# Side-chain swaps in a minibinder against Sigma-70 region 4

The target is region 4 of bacterial Sigma-70.

Target sequence: MRAITILQRCREAEQDLRRIRQRIERRREAAESVTPRINAGGGRSTAESDKIAAFVAAITELEADLRGREQARRVEVAAACVLLDCLPENESAVLHQFYIKRQKIPAIARKLGFTEGYIRKLKTMGERMLDELPQETVRGALPCWYIREYPEGGQKSNR

Starting binder sequence: SKEVAEARYKRLYYLFLLLREEKGGKPLSKEEEKKEAVKFMEEEIPKMAEEEREMLYAHPELMEEVFEELYEKRMRR

Computed backbone of the complex, before any changes:
Amino acid sequence: MRAITILQRCREAEQDLRRIRQRIERRREAAESVTPRINAGGGRSTAESDKIAAFVAAITELEADLRGREQARRVEVAAACVLLDCLPENESAVLHQFYIKRQKIPAIARKLGFTEGYIRKLKTMGERMLDELPQETVRGALPCWYIREYPEGGQKSNR
Amino acid sequence: SKEVAEARYKRLYYLFLLLREEKGGKPLSKEEEKKEAVKFMEEEIPKMAEEEREMLYAHPELMEEVFEELYEKRMRR
Repeated sequence: MRAITILQRCREAEQDLRRIRQRIERRREAAESVTPRINAGGGRSTAESDKIAAFVAAITELEADLRGREQARRVEVAAACVLLDCLPENESAVLHQFYIKRQKIPAIARKLGFTEGYIRKLKTMGERMLDELPQETVRGALPCWYIREYPEGGQKSNR
Repeated sequence: SKEVAEARYKRLYYLFLLLREEKGGKPLSKEEEKKEAVKFMEEEIPKMAEEEREMLYAHPELMEEVFEELYEKRMRR
């Protein structure tokens, strides 16, 4: 497990959650359009019942994915903070702003009072320092169940 | 081990800070926030029932969920 992978997952978390929520909303809208037509048409056929069951199953799976990603995000953010505590103050602050707060380089430069070039240098140095952390330190920042479910730092994907 | 216990403590500390941010905690200075986190952990973790502690011993992967529940109960008071 690489420390930078944990930080990258923190950065990606809000977009991942948004994408899952959008998929749930689209599936709910589709299910609602089928349900009114069924009621207006009277009785329900086997094909219509199978279609409704498929919508419910898909929504249920996506809701579980959403809860799983929310839980993983909390673990990942906490772990990232633990790892960043191992770094010098400036590198730690830059990586926190970039990966956890998802700020762009110009905004980080303004907030911290450094040039953009220096921020990029601090980011590169901080990432190198994270790669040099002992594996026991990196694994110790994560609960064992997370390492079991994400052994290489990949997301649990249904693709 | 001592390193594992320290890492777990740090994880819970940062989880407290994240929950405060997500749940709309009142603004606090960094020193006040640290004191609140330590106070919360010292007061709420020992209050867990024996059966909850035994469950966490057998299922340590549930620690973060239990911690979140303790936080939510505290904030509802």

Every structure and outcome below is a computed prediction, unconfirmed by experiment.

## 1. Position 22

The predicted binding call for glutamate 22 to arginine is a loss against the starting design, the first baseline. Glu22, in the binder's first helix, forms a salt bridge with the target's Arg73. The variant cannot be placed reliably on the target, plausibly because the swap sets two positive charges against each other. Glu22 stays.

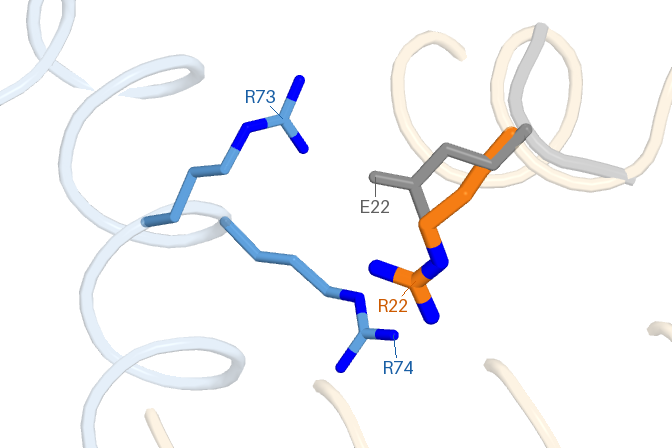
Glutamate 22 (gray) to arginine (orange), overlaid on the earlier pose, with target Arg73 and Arg74 in blue. The close-ups each come from a single predicted structure, whose polar contacts are dashed; only those that persist from model to model count as bonds in the text.

## 2. Position 11

Swapping arginine 11 to glutamate appears to impair predicted binding. From the first helix, Arg11 hydrogen-bonds to the backbone of target Gly140 and lies against Ala141, Leu142 and Pro143. Glutamate is shorter and cannot donate that bond, which may explain why no dependable binding arrangement emerges. The baseline stands.

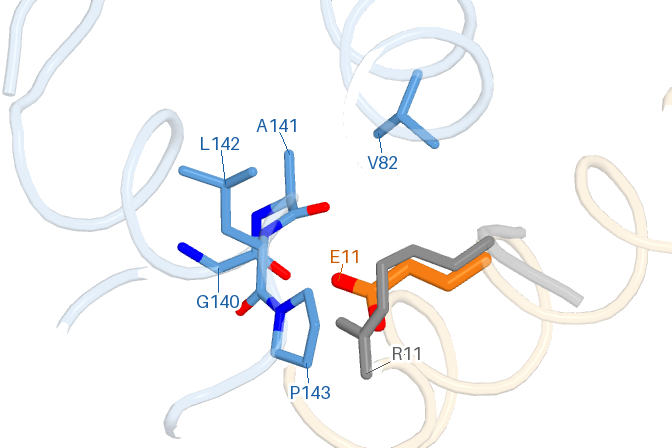
Arginine 11 to glutamate, overlaid on the earlier pose, with target Val82 and Gly140 through Pro143.

## 3. Position 15

With leucine 15 to phenylalanine, the binder is expected to grip the target worse. Leu15, also in the first helix, rests against target Arg74, whereas the variant's placement is uncertain. A rigid ring may fit this spot less well, and leucine is kept.

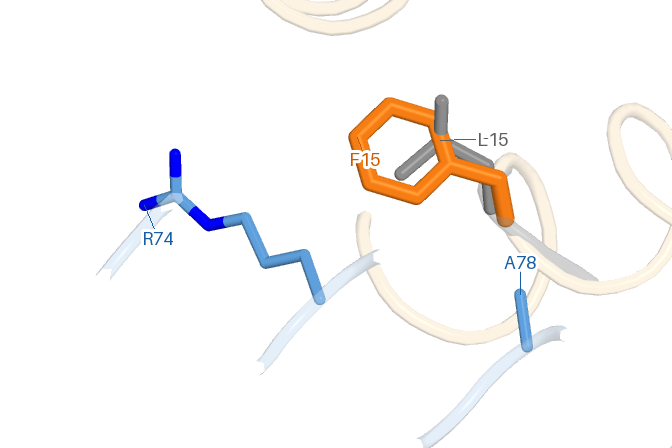
Leucine 15 to phenylalanine, with target Arg74 and Ala78.

## 4. Position 14

For tyrosine 14 to serine, modelled affinity is diminished versus the baseline. Tyr14 reaches from the first helix to target Ala78, Cys81, Val82 and Asp85, and hydrogen-bonds to the aspartate. Serine keeps a hydroxyl but probably lacks the bulk to cover this patch, and the variant finds no convincing fit. The swap is dropped.

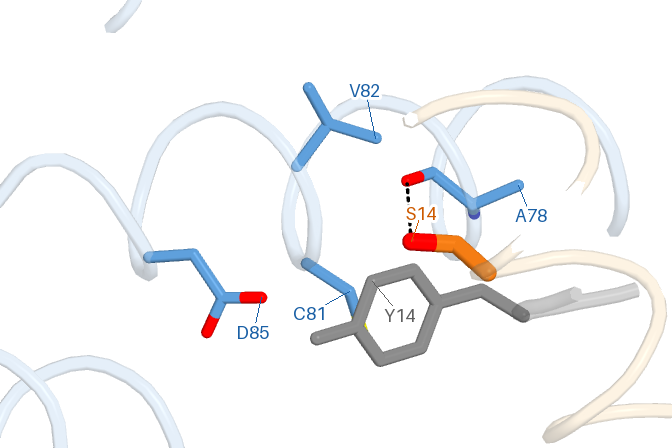
Tyrosine 14 to serine, with target Ala78, Cys81, Val82 and Asp85.

## 5. Position 7

The computed binding call for alanine 7 to leucine is a large gain. Ala7, early in the first helix, only grazes target Gly140, while leucine settles against it. Glycine has no side chain, so a longer nonpolar group likely fills the room it leaves. Binder Glu61 loses contact with target Trp145, but this variant becomes the baseline.

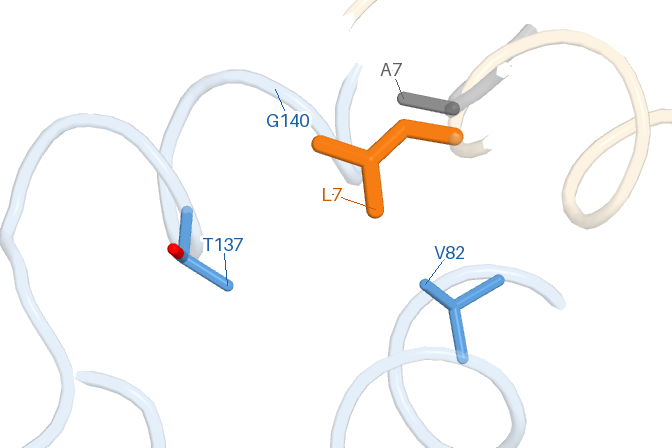
Alanine 7 to leucine, with target Val82, Thr137 and Gly140.

## 6. Position 14

Swapping tyrosine 14 to histidine appears to improve predicted binding. Histidine preserves the packing against target Ala78, Cys81 and Val82 and the hydrogen bond to Asp85. Binder Arg11 gains contact with target Ala78 and Ala79, although binder Glu22 loses its salt bridge. Given the serine result, the site seems to favor a ring, and the smaller one may seat the helix better. His14 joins Leu7 in the baseline.

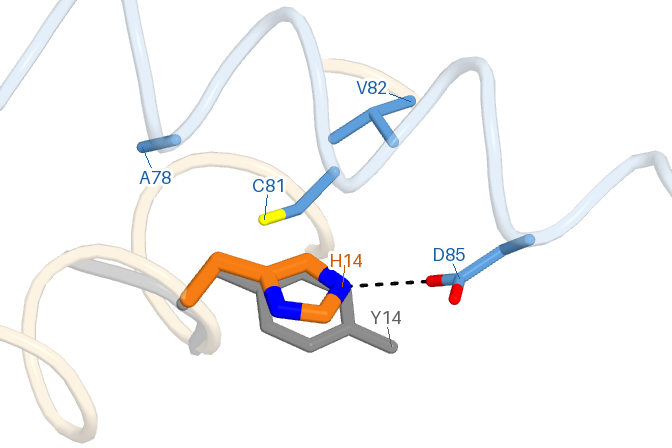
Tyrosine 14 to histidine, with target Ala78, Cys81, Val82 and Asp85.

## 7. Position 49

With alanine 49 to serine, the binder is predicted to hold the target less well. This loop position makes no lasting contact with the target in either form. Elsewhere, binder Leu7 and Leu15 gain packing while Lys10 and Arg11 lose some, a trade that does not clearly explain the result. Ala49 remains.

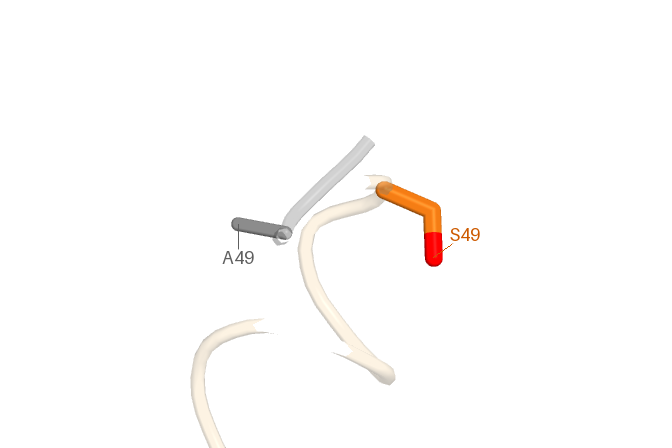
Alanine 49 to serine, with no target residue near enough to draw.

## 8. Position 25

After glycine 25 to leucine, computed affinity falls below the baseline. Neither residue engages the target from this loop, and the contacts gained and lost elsewhere offer no clear cause. Glycine allows backbone angles that leucine disfavors, so loop strain is one possibility. Gly25 is kept.

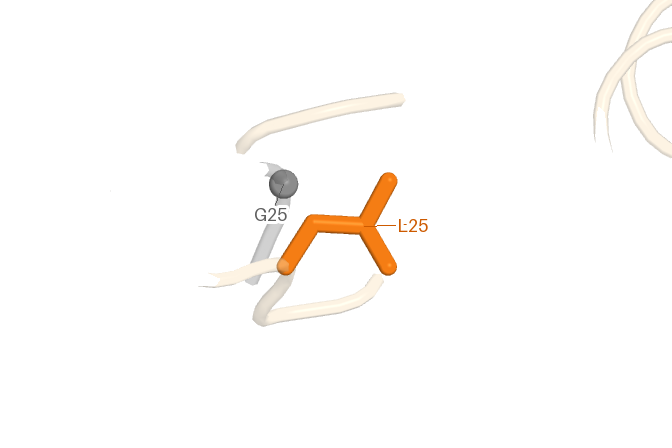
Glycine 25 to leucine, with no target residue in drawing range.

## 9. Position 68

The predicted binding call for glutamate 68 to glutamine is essentially no change. Glu68, in the fourth helix, touches and hydrogen-bonds to target Gln71 and forms a salt bridge with target Arg74. Glutamine hydrogen-bonds to Arg74 and to the Gln71 backbone, suggesting that the charge is dispensable. The baseline keeps Glu68.

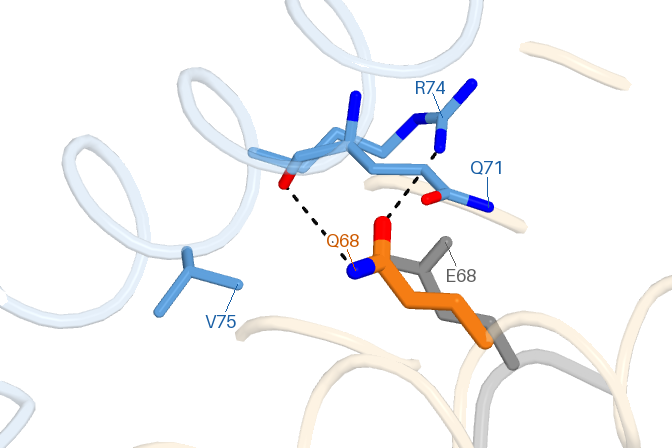
Glutamate 68 to glutamine, with target Gln71, Arg74 and Val75.

## 10. Position 11

Swapping arginine 11 to isoleucine appears to impair modelled binding severely. In this baseline, Arg11 spans target Ala78, Ala79, Ala141 and Pro143 and hydrogen-bonds to the Ala141 backbone. Isoleucine touches only target Val82 and Ala141. Like glutamate, it lacks arginine's reach and hydrogen-bond donors, the likely reason for both losses. Arg11 stays.

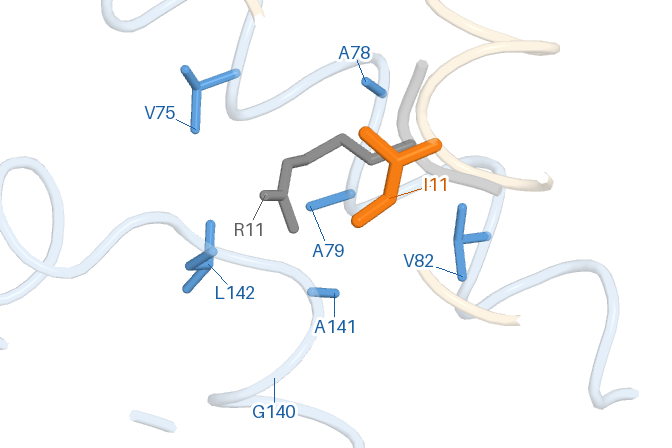
Arginine 11 to isoleucine, with target residues including Ala78, Ala79, Val82 and Ala141.

## 11. Position 7

With leucine 7 to serine, the binder's predicted grip is far worse. Serine trades packing against target Gly140 for a hydrogen bond to its backbone, and binder Arg11 loses its own bond to target Ala141. With both alanine and serine trailing leucine, nonpolar bulk seems to be what counts here. Leu7 is retained.

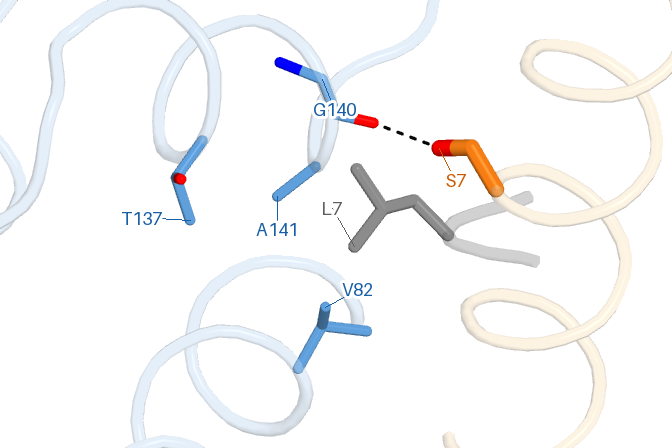
Leucine 7 to serine, with target Val82, Thr137, Gly140 and Ala141.

## 12. Position 15

For leucine 15 to phenylalanine, now alongside Leu7 and His14, expected affinity is diminished. The ring extends leucine's contact with target Arg74 to Val75 and Ala78. Meanwhile, binder Arg11 leaves target Ala78 and Ala79 and moves its backbone bond from Ala141 to Leu142. The extra bulk may disturb this neighbor one helical turn away, and the baseline is unchanged.

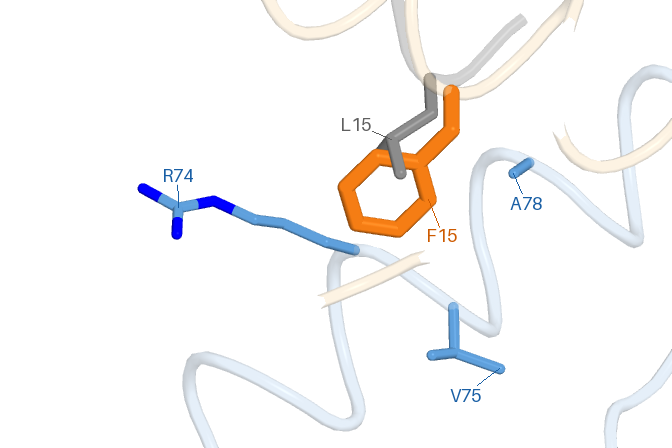
Leucine 15 to phenylalanine, with target Arg74, Val75 and Ala78.

## 13. Position 68

The modelled binding call for glutamate 68 to histidine is a loss. Glutamate engages target Gln71 and Arg74, but histidine holds on to neither. Its ring probably cannot reach them as a more flexible chain does. The swap is set aside.

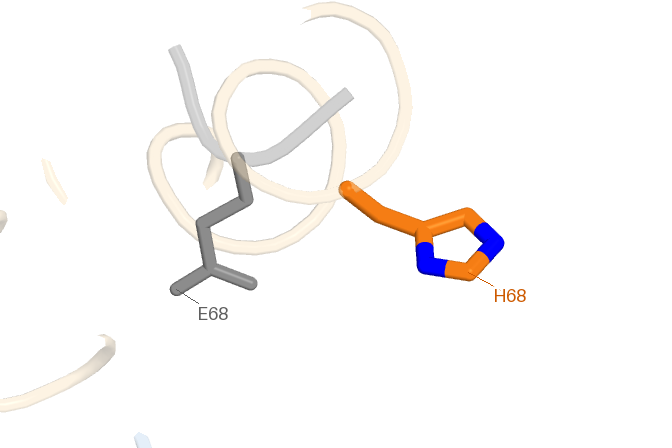
Glutamate 68 to histidine, with the old binder overlaid on the new pose and no target residue near enough to draw.

## 14. Position 15

Swapping leucine 15 to isoleucine appears to weaken predicted binding sharply. The side chain's contact moves from target Arg74 to Ala78, while binder Arg11 and Leu18 both lose touch with that alanine. Isoleucine matches leucine in size but branches closer to the backbone, so shape is the likely cause. Leu15 stays.

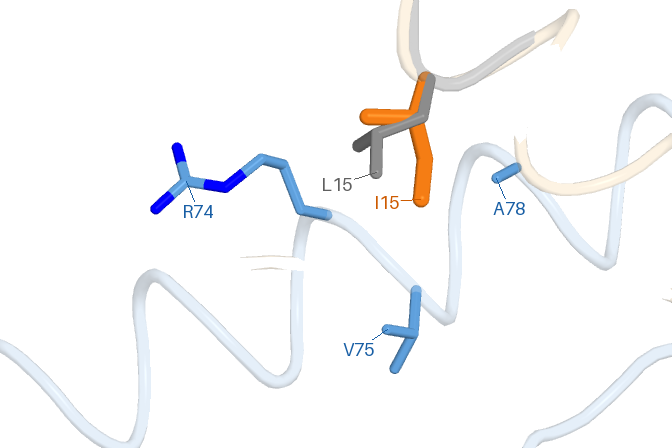
Leucine 15 to isoleucine, with target Arg74, Val75 and Ala78.

## 15. Position 68

With glutamate 68 to methionine, the binder is expected to grip the target about the same. Methionine gives up the hydrogen bond and salt bridge yet still lies against target Gln71 and Arg74. A flexible chain that reaches them seems sufficient, whether polar or not. Glu68 remains in the baseline.

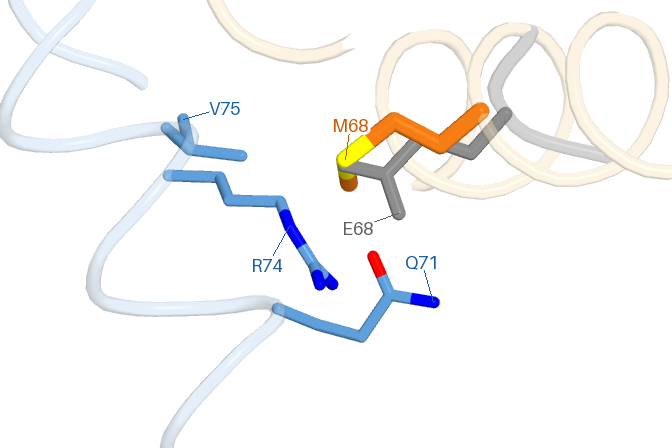
Glutamate 68 to methionine, with target Gln71, Arg74 and Val75.

## 16. Position 10

After lysine 10 to glutamate, computed affinity drops far below the baseline. Lys10 leans on target Val82 from the first helix, and the variant has no trustworthy placement. Glutamate offers less hydrocarbon for packing and may be repelled by the target's nearby Asp85. Lysine is kept.

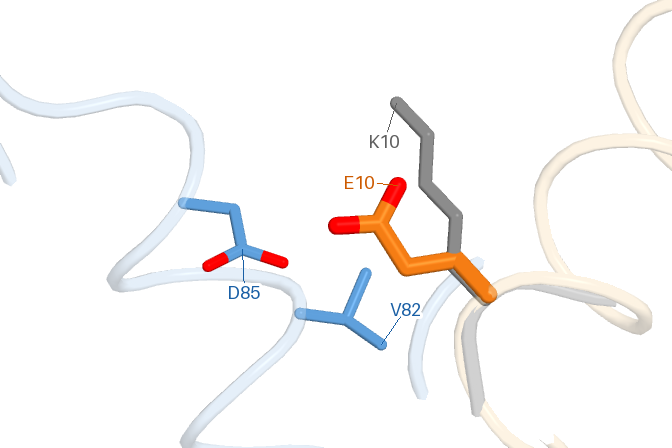
Lysine 10 to glutamate, overlaid on the earlier pose, with target Val82 and Asp85.

## 17. Position 8

The predicted binding call for arginine 8 to methionine is a large loss. Neither side chain makes persistent contact with the target from this first-helix position. Binder Leu19 loses packing against target Arg74, as do binder Glu65 and Glu68 against target Gln71, but the contacts do not reveal why. Arg8 stays.

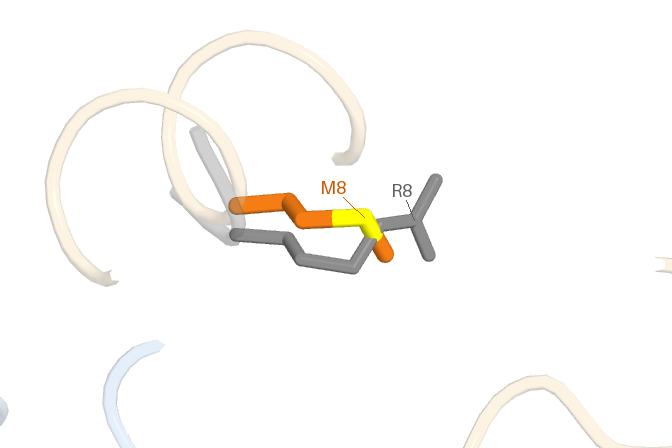
Arginine 8 to methionine, with no target residue close enough to show.

## 18. Position 57

Swapping tyrosine 57 to arginine appears to improve modelled binding. Neither residue has a stable target contact from the third helix, yet the binder shifts on the target. Binder Val4 meets target Glu136, binder Arg11 meets target Leu142, and binder Glu22 regains its salt bridge to target Arg73, while some other packing is lost. The benefit is presumably indirect, and Arg57 is carried forward.

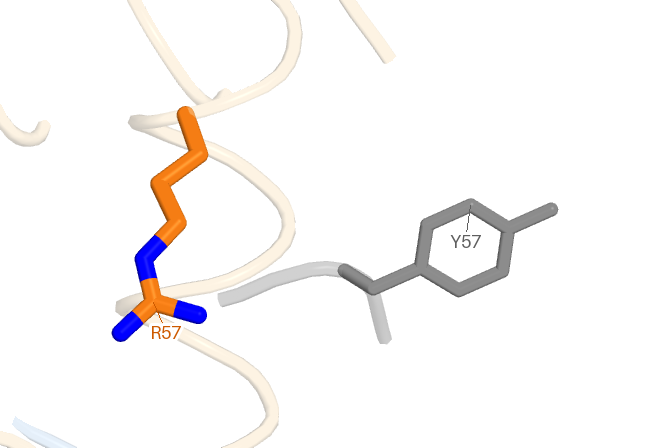
Tyrosine 57 to arginine, with the old binder overlaid on the new pose and no target residue in drawing range.

## The resulting design

The best design combines alanine 7 to leucine, tyrosine 14 to histidine and tyrosine 57 to arginine. It is predicted to bind far better than the start, and its interface is modelled with confidence.

Final binder sequence: SKEVAELRYKRLYHLFLLLREEKGGKPLSKEEEKKEAVKFMEEEIPKMAEEEREMLRAHPELMEEVFEELYEKRMRR

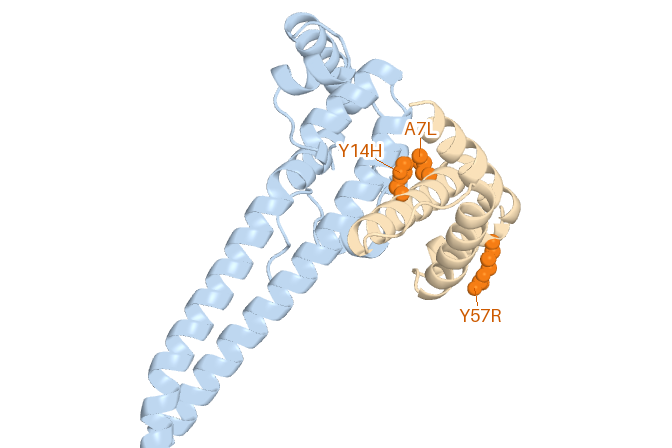
The whole final complex, with the target pale blue, the binder pale orange and the changed side chains as orange spheres.

## What this target wants from a binder

The predictions favor an interface carried by the binder's first helix. Position 7 prefers nonpolar bulk against target Gly140, and position 10 prefers lysine beside target Val82. Position 11 calls for arginine, which in the final model hydrogen-bonds to the target backbone from Gly140 to Leu142. Position 14 does best with a compact ring that covers target Ala78, Cys81 and Val82 while bonding to Asp85, and position 15 with leucine against target Arg74.

Around this core, binder Glu21 pairs with target Lys101, binder Glu22 with target Arg73 and Arg74, and binder Lys73 with target Asp85, although of these only position 22 is tested. Binder position 68 accepts glutamate, glutamine or methionine. The predictions also favor binder Arg8, Gly25, Ala49 and Arg57 over the alternatives tried, despite their lack of steady target contacts.

The swaps they disfavor at the interface are charge reversals at positions 10, 11 and 22, small side chains at 7 and 14, isoleucine at 11 or 15, phenylalanine at 15 and histidine at 68.